# A nanobody against a CheW-like domain

## The starting interface

We began with a nanobody modelled against the strands of a CheW-like domain-containing protein from Roseobacteraceae.

The target: MHDTQTESRTANRVEIVCFTVEDQDFSIEISHVLEIRGWTSTTTLPHAPDFVVGMMNLRGTVLPVVDLSLRLGFGKTEPGKRHVIIIAQIDHKIIGFLVDAVSDIITVDEAEMQATPDVSSSRTQAFIRGVHSLDDKLVRAIDVREVLPREAPLSA

The starting nanobody: QVQLQESGGGLVQTGGSLRLSCKASGRNVKYFSLAWSRQAPGKQREFVASIYYKNRITYYSGSVKGRFTVSRDNAKETVYLQMNDLKPEDSAVYYCAASFMFVNDDDEDRPDYWGRGTQVTVSS

Structure prediction before any mutation:
């Protein structure tokens, strides 16, 4: 007798982009990534959250750029020519993430992703959906939905 | 880790054509931007052309636009540079490059991996 709900799971492998922020390792699934490019200047937005650097124009598409360091609670980035913007699409939104560098594109098994270690004080943990254990380092998988600018309540 | 090996360089007369190939091997190289740069003796290395894997976006330096065509075959892990209407100014060592980032003619967009180059010489 065999379970009719059994699915063939020949591979649960996904490709991830590994990147750094303040010397710490993070990842985002490449399925969200439209483009990875070097820093370019932005147009400042009045009244945007402080972690929004500004708007950039990518071949006619205007999109916000998020300082991921500031968003994660590490502090504001001073953007320079060596910094990187990861342009991602989450649902219908296109957004740029300003990061320090991209280090690799690798294949991981999502079934082997570990839970985030229990840390009592890290605001960063709210933006992490799990951890990939890779050789001698841990890579924290970004929860792309949690890092987005949220709809602000009417409170001004 | 990505390894790049160029081939197809040689001697060609002005107005001629040449096709360069670059085998790009490594894990997940299909997700990389692949590019061509060149360096003439006594000059800085300069960007020539690039091709991004997603949406097949291409970019060309002004000096080669309209004469050169970059293409890639992910199944063969190879990027090509078709060079038409060659001029003596095109004589250089041509390098294949790979980057996590989209590569353009801004020299601050430095590729992560480089080949050893192939010589192109255009005679008058």
């Amino acid at each position: 007798m065999h379970d009719t709900q059994t699915e063939s799971r020949t591979a649960n492998r996904v490709e991830i982009v590994c990147f750094t922020v303040e010397d710490q390792d993070f990842s985002i699934e490449i399925s969200h990534v439209l483009e990875i490019r070097g820093w370019t200047s932005t147009t400042t937005l009045p009244h945007a959250p402080d972690f929004v650097v500004g708007m950039m124009n990518l071949r006619g598409t205007v999109l916000p750029v998020v300082d991921l360091s500031l968003r994660l609670g590490f502090g504001k980035t001073e953007p320079g020519k060596r910094h990187v913007i990861i342009i991602a699409q989450i649902d219908h939104k296109i957004i740029g993430f300003l990061v320090d560098a991209v280090s690799d594109i690798i294949t991981v098994d999502e079934a082997e992703m570990q839970a985030t270690p229990d840390v009592s004080s890290s605001r960063t943990q709210a933006f992490i959906r799990g951890v990939h254990s890779l050789d001698d380092k841990l890579v924290r998988a970004i929860d792309v939905r949690e890092v987005l600018p949220r709809e602000a309540p009417l409170s001004a | 880790q990505v390894q790049l090996q160029e081939s197809g360089g040689g001697l060609v007369q002005t107005g001629g054509s040449l096709r360069l190939s670059c085998k790009a091997s490594g894990r997940n190289v299909k997700y990389f931007s692949l590019a061509w740069s060149r360096q003439a003796p006594g000059k800085q290395r300069e960007f020539v052309a690039s091709i991004y894997y997603k949406n097949r976006i291409t970019y060309y330096s002004g000096s080669v636009k309209g004469r050169f065509t970059v293409s890639r075959d992910n199944a063969k892990e190879t990027v090509y540079l078709q060079m038409n209407d060659l001029k003596p100014e095109d004589s250089a060592v041509y390098y294949c490059a790979a980057s996590f980032m989209f590569v353009n003619d801004d020299d601050e967009d430095r590729p992560d991996y480089w080949g050893r180059g192939t010589q192109v010489t255009v005679s008058s």

All structures and effects on binding here were predicted by computer, and none was measured at the bench. Numbering runs sequentially along each chain, not by an antibody scheme, and residues belong to the nanobody unless marked as the target's.

In CDR3, F100 lay across target V102 through I105, while M101 rested on target I36, R37 and V84. F102 touched target E35 and shared a backbone hydrogen bond with target I36, and R110 sat near the like charge of target R82.

In CDR1, N28 hydrogen-bonded to the target's T107 and I105 backbone, while Y31 met target E15, I30 and I105. In CDR2, Y52 leaned on target E35, and K54 bonded to the backbone of target V33.

Each mutant was built on, and compared with, the best design so far, which I'll call the template.

## CDR3 and its neighbors along the target's strands

The first mutant, N28T+M101P, was computed to be strongly unfavorable. It had no reliable pose, so its new contacts were unknown. Proline may have distorted the backbone next to F102's hydrogen bond, though N28's polar contacts were also at stake.

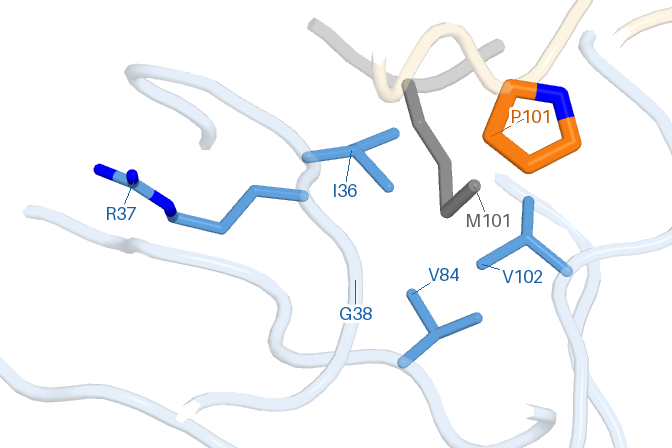
M101P, with the old side chain gray and the new one orange, beside target I36, R37 and V84 in blue. In every panel, a dashed line is a polar contact in that particular model; the text counts only contacts that most of the models share.

For F100L+M101P+F102G, the computed effect was also very unfavorable, with no dependable placement. Three consecutive contact residues changed and two aromatic rings disappeared, probably stripping away much of the hydrophobic interface.

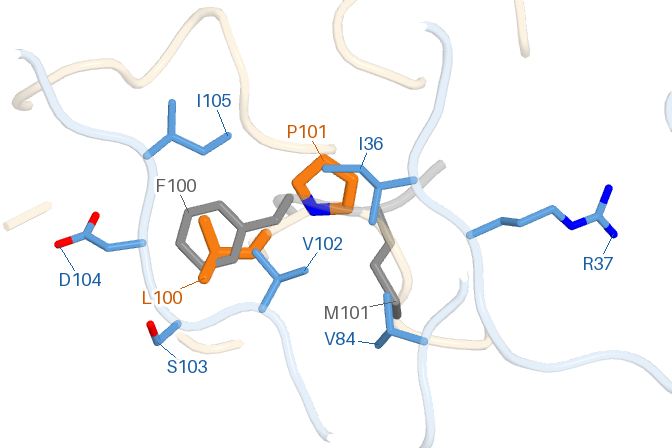
F100L and M101P near target I36, V84, V102 and I105.

Y31L+M101V was computed to be unfavorable, and its pose was uncertain. Leucine could not supply tyrosine's hydrogen bond to target E15, and valine may have been too short to cover methionine's patch.

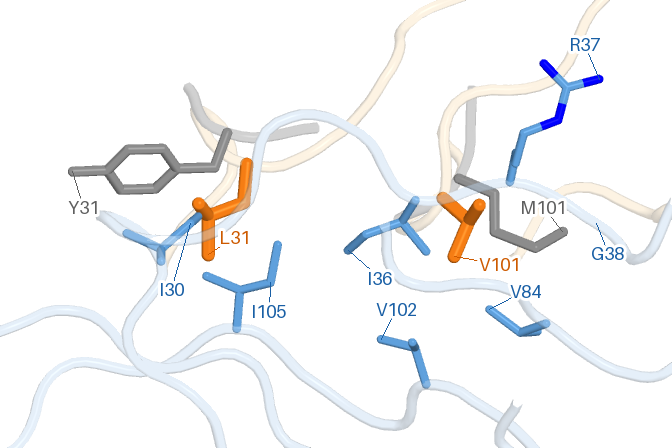
Y31L+M101V laid onto the template's pose, near target I30, I36, V84 and I105.

Next came Y31L+F32G+K54R, computed to be highly unfavorable and left without a clear pose. It removed the same hydroxyl and altered the lysine beside target V33. F32 had only grazed target I105, so any harm from glycine might have come from loosening the loop.

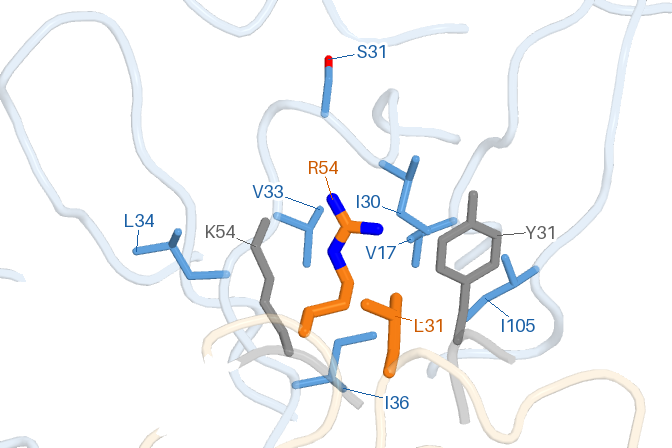
Y31L and K54R near target I30, V33, L34 and I105.

I57Q+M101W+F102W came out strongly unfavorable in the computation, with its contacts unresolved. I57 had hardly reached target R59, so I suspect that two bulky tryptophans fitted poorly against target E35 through R37.

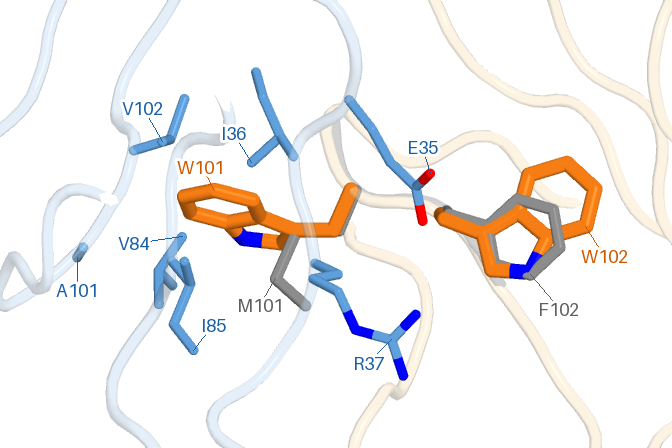
M101W and F102W laid onto the template's pose, near target E35, I36, R37 and V84.

Y31L+F102W+E108D was computed to be very unfavorable too, and could not be placed reliably. E108 had no lasting partner, which made the changes facing target E15 and E35 the likelier causes.

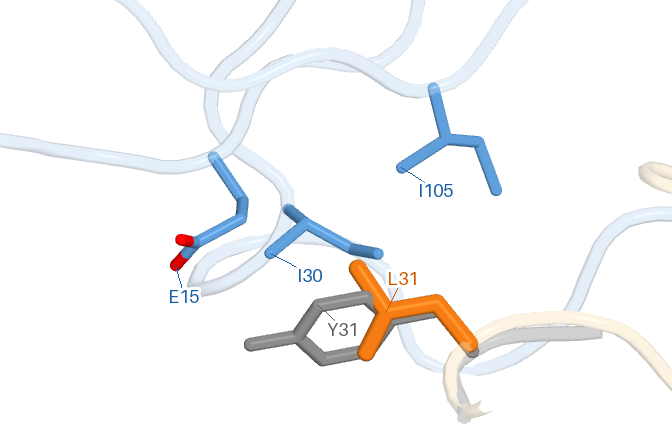
Y31L laid onto the template's pose, near target E15, I30 and I105.

With F32G+M101K, the computed result was sharply unfavorable. No trustworthy pose emerged, but lysine would have brought a positive charge to the target's hydrophobic I36 and V84 and its positive R37. The glycine may also have contributed.

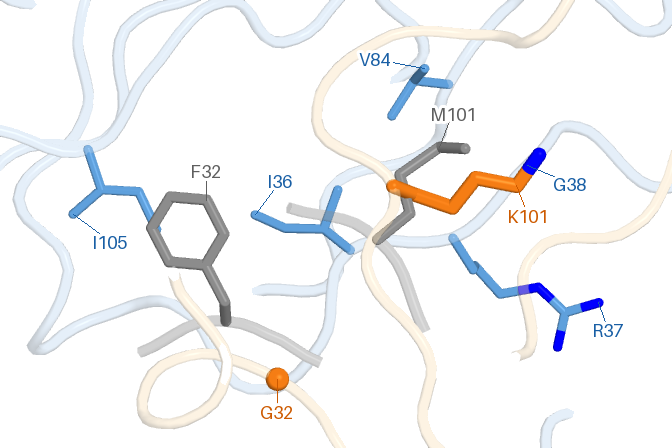
F32G+M101K near target I36, R37, V84 and I105.

Y31R+Y53W+M101I was computed to be strongly favorable, and it became the template. R31 kept tyrosine's packing partners and replaced the hydrogen bond to target E15 with a salt bridge. W53 settled against target I30, which tyrosine had only brushed, and I101 retained methionine's contacts with a stiffer, branched side chain.

Elsewhere, I57 gained contact with target R59 and R110 with target R82, while N28 lost its bond to target T107. Charge pairing and broader hydrophobic contact plausibly helped, but no single change could take the credit.

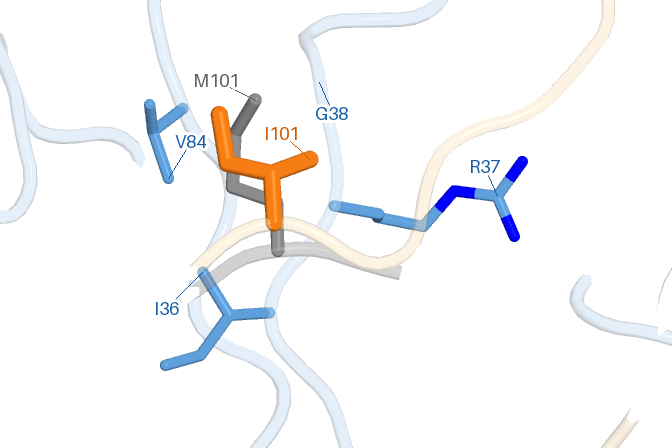
M101I beside target I36, R37, G38 and V84.

## The fringes of CDR2 and CDR3

N55S+E108L was computed to be highly unfavorable, leaving no convincing pose. Neither original residue had touched the target consistently, so the contacts did not explain this result.

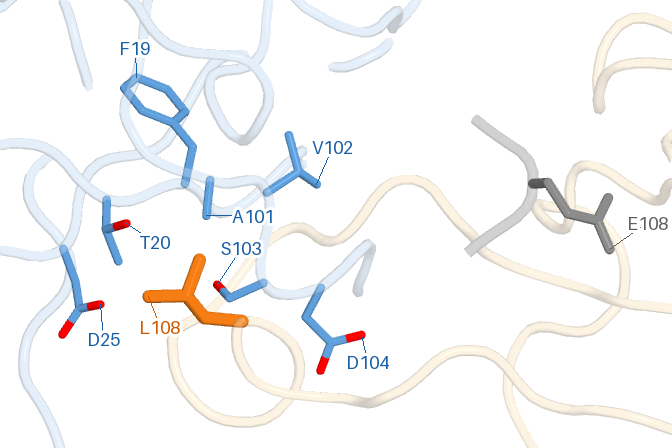
E108L laid onto the template's pose, near target F19, D25 and V102.

The computed effect of R56G+D105E was favorable, and both changes joined the template. Neither position held a steady contact before or after. However, Y52 gained packing against target L34, and F102 against target R37, suggesting an indirect adjustment of the loops.

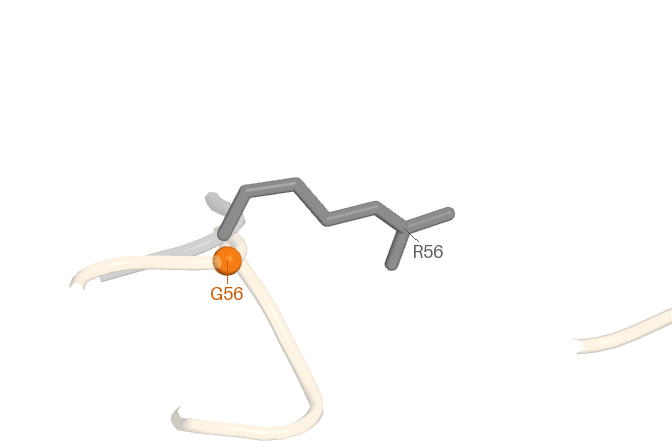
R56G, with no target residue close enough to be drawn.

## Around target E35, E15 and R82

Y52H+F102W was computed to be strongly unfavorable. In the template, Y52 hydrogen-bonded to the backbone of target L34 and I36; the shorter histidine merely rested on target E35. W102 kept its backbone bond but lost the packing against target E35 and R37, and the template's salt bridge from D109 to target R82 also went. Simply having a ring at both positions was apparently not enough.

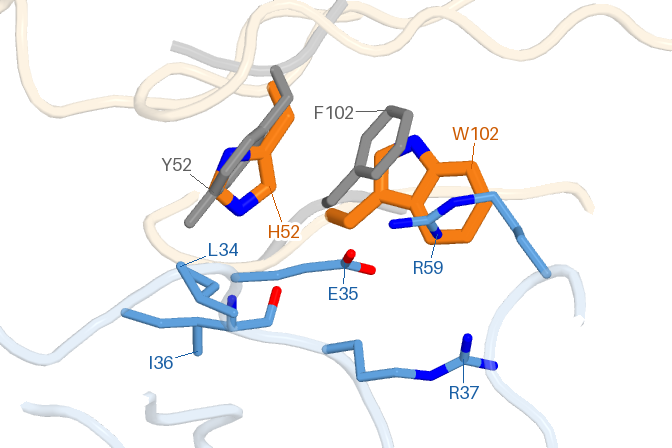
Y52H+F102W near target L34, E35, I36 and R37.

For N28T+R31L+Y52N, the computation gave an unfavorable result. T28 lost the bond to the backbone of target I105, L31 touched target E15 without a charge to pair with it, and N52 scarcely reached target L34 and E35. Each change removed a polar anchor, and any could have mattered.

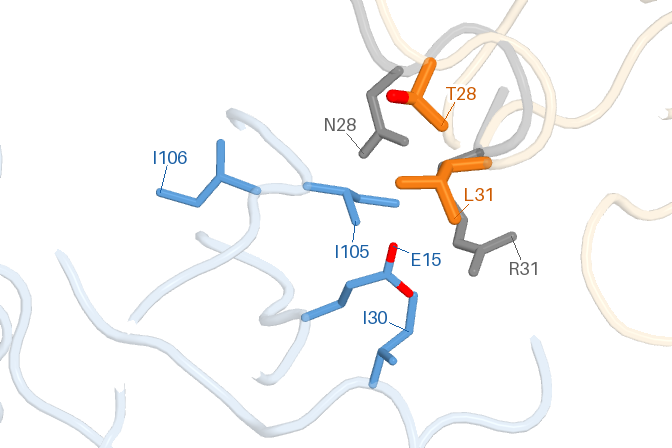
R31L and N28T near target E15, I30 and I105.

N28W+W53I was computed to be very unfavorable, with no settled pose. A large ring replaced the small amide that had bonded to the backbone of target I105, while isoleucine probably covered target I30 less well than tryptophan.

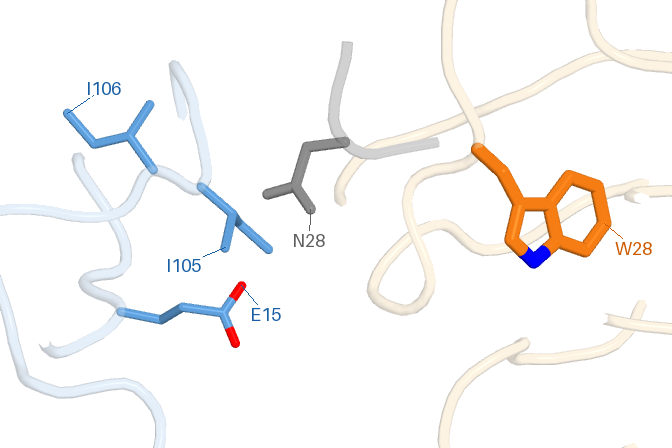
N28W laid onto the template's pose, near target E15, I105 and I106.

Then came F102L+N104G+D109T, computed to be highly unfavorable. L102 preserved the backbone bond but none of the ring's packing, G104 gave up a faint contact with target R37, and T109 lost the salt bridge to target R82. Y52 and K54 shed contacts too, suggesting that the disturbance spread to CDR2.

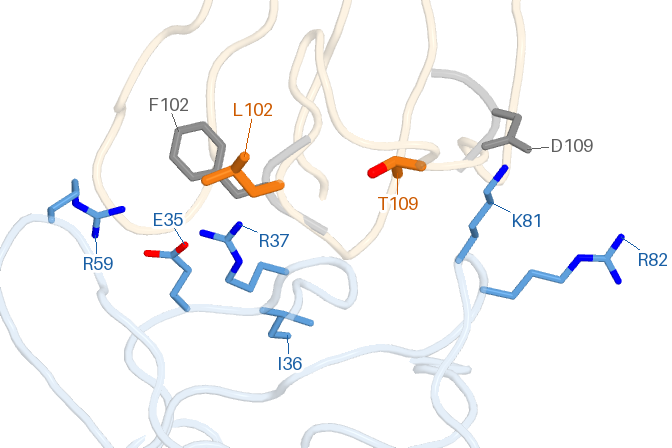
F102L and D109T near target E35, R37, K81 and R82.

R31F+I57Y+F100Y was computed to be unfavorable. Yet Y100 added a hydrogen bond to target D104, Y57 pressed against target R59, and F31 lay on target E15, I30 and I105. The salt bridges to target E15 and R82 both disappeared, and those losses may have outweighed the additions.

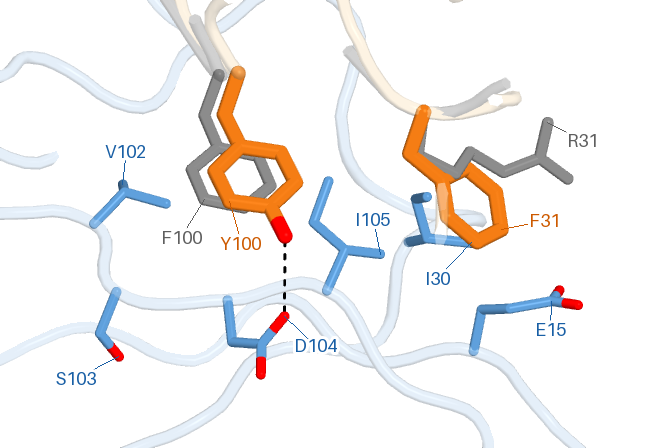
F100Y and R31F near target E15, I30, D104 and I105.

Y52N+K54L+I101Q had a strongly unfavorable computed effect. The hydrogen bonds from Y52 and K54 to the target's backbone vanished, although L54 found new packing and N55 bonded to target L34. Q101 kept most of isoleucine's neighbors, but its polar amide probably suited target I36 and V84 poorly.

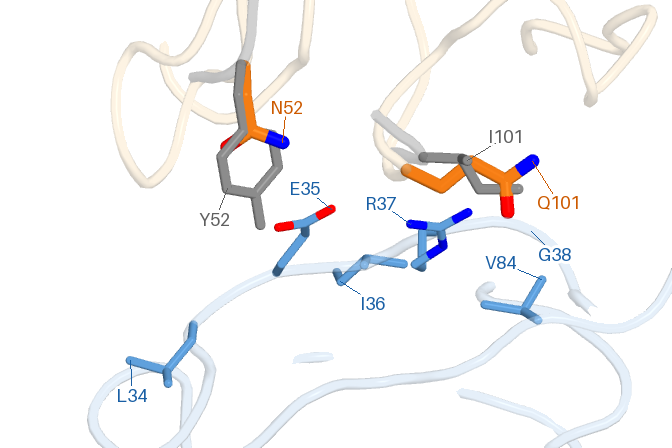
I101Q and Y52N near target L34, E35, I36 and V84.

F102I+N104H was computed to be very unfavorable. I102 held on to target E35 and I36 but lost target R37. New hydrogen bonds, from H104 to target R37 and Y59 to target R59, apparently did not compensate, as K54's bond to target V33 and D109's salt bridge also broke.

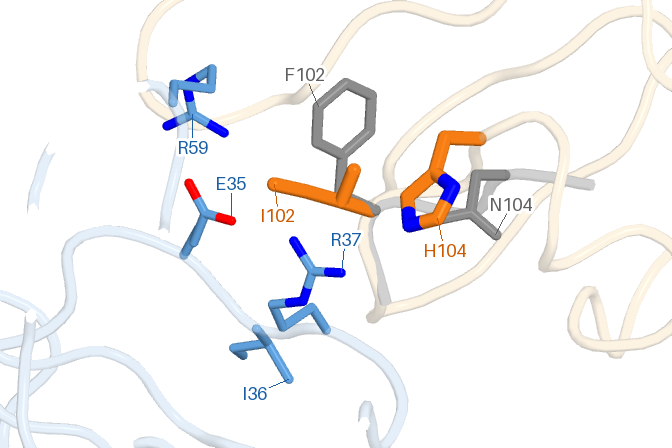
F102I+N104H near target E35, I36, R37 and R59.

With R31I+Y52K+W53A, the computed outcome was strongly unfavorable and the pose indeterminate. The charge facing target E15, the tyrosine bonding to the target's backbone and the ring covering target I30 were all removed, probably leaving CDR1 and CDR2 little grip.

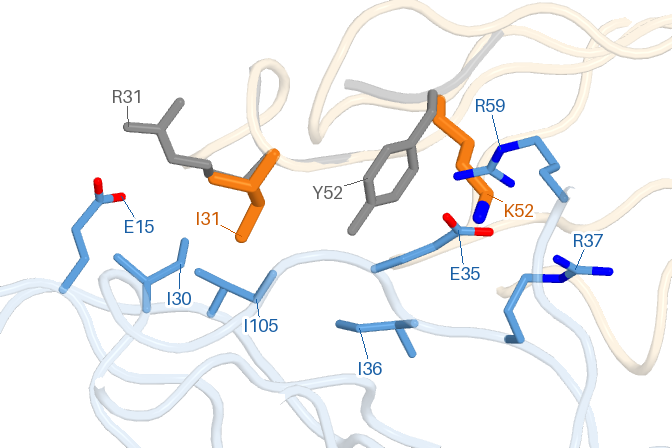
R31I and Y52K laid onto the template's pose, near target E15, I30, E35 and I105.

## The interface as a whole

The best design carried Y31R+Y53W+R56G+M101I+D105E. Together, these changes were computed to be strongly favorable relative to the start, with moderate confidence in the predicted interface.

Its sequence: QVQLQESGGGLVQTGGSLRLSCKASGRNVKRFSLAWSRQAPGKQREFVASIYWKNGITYYSGSVKGRFTVSRDNAKETVYLQMNDLKPEDSAVYYCAASFIFVNEDDEDRPDYWGRGTQVTVSS

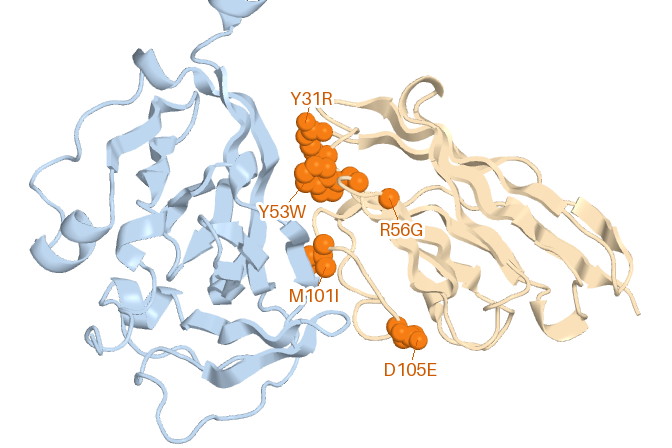
The final complex, with the target pale blue, the nanobody pale orange and the side chains that differ from the start as orange spheres.

So what did this target want? Changes always came in groups, so preferences at single positions remained inferences. At the center, the predictions favored hydrophobic side chains of the proper shape: F100 over target V102 and I105, I101 against target I36 and V84, and F102 along target E35 and R37, its backbone bonded to target I36. Nearby, they favored a broad ring, W53, on target I30.

Around that center, they favored N28, Y52 and K54 as hydrogen-bond partners for the target's backbone. They also favored opposite charges, with R31 facing target E15 and D109 facing target R82. R27 paired with target D104, and R110 bonded to the backbone of target K81 through H83, though neither was varied.

The predictions went against designs with proline, polar residues or a poorer size match at nanobody position 101, replacements for Y52 or F102, and extra packing gained at the cost of salt bridges or backbone hydrogen bonds.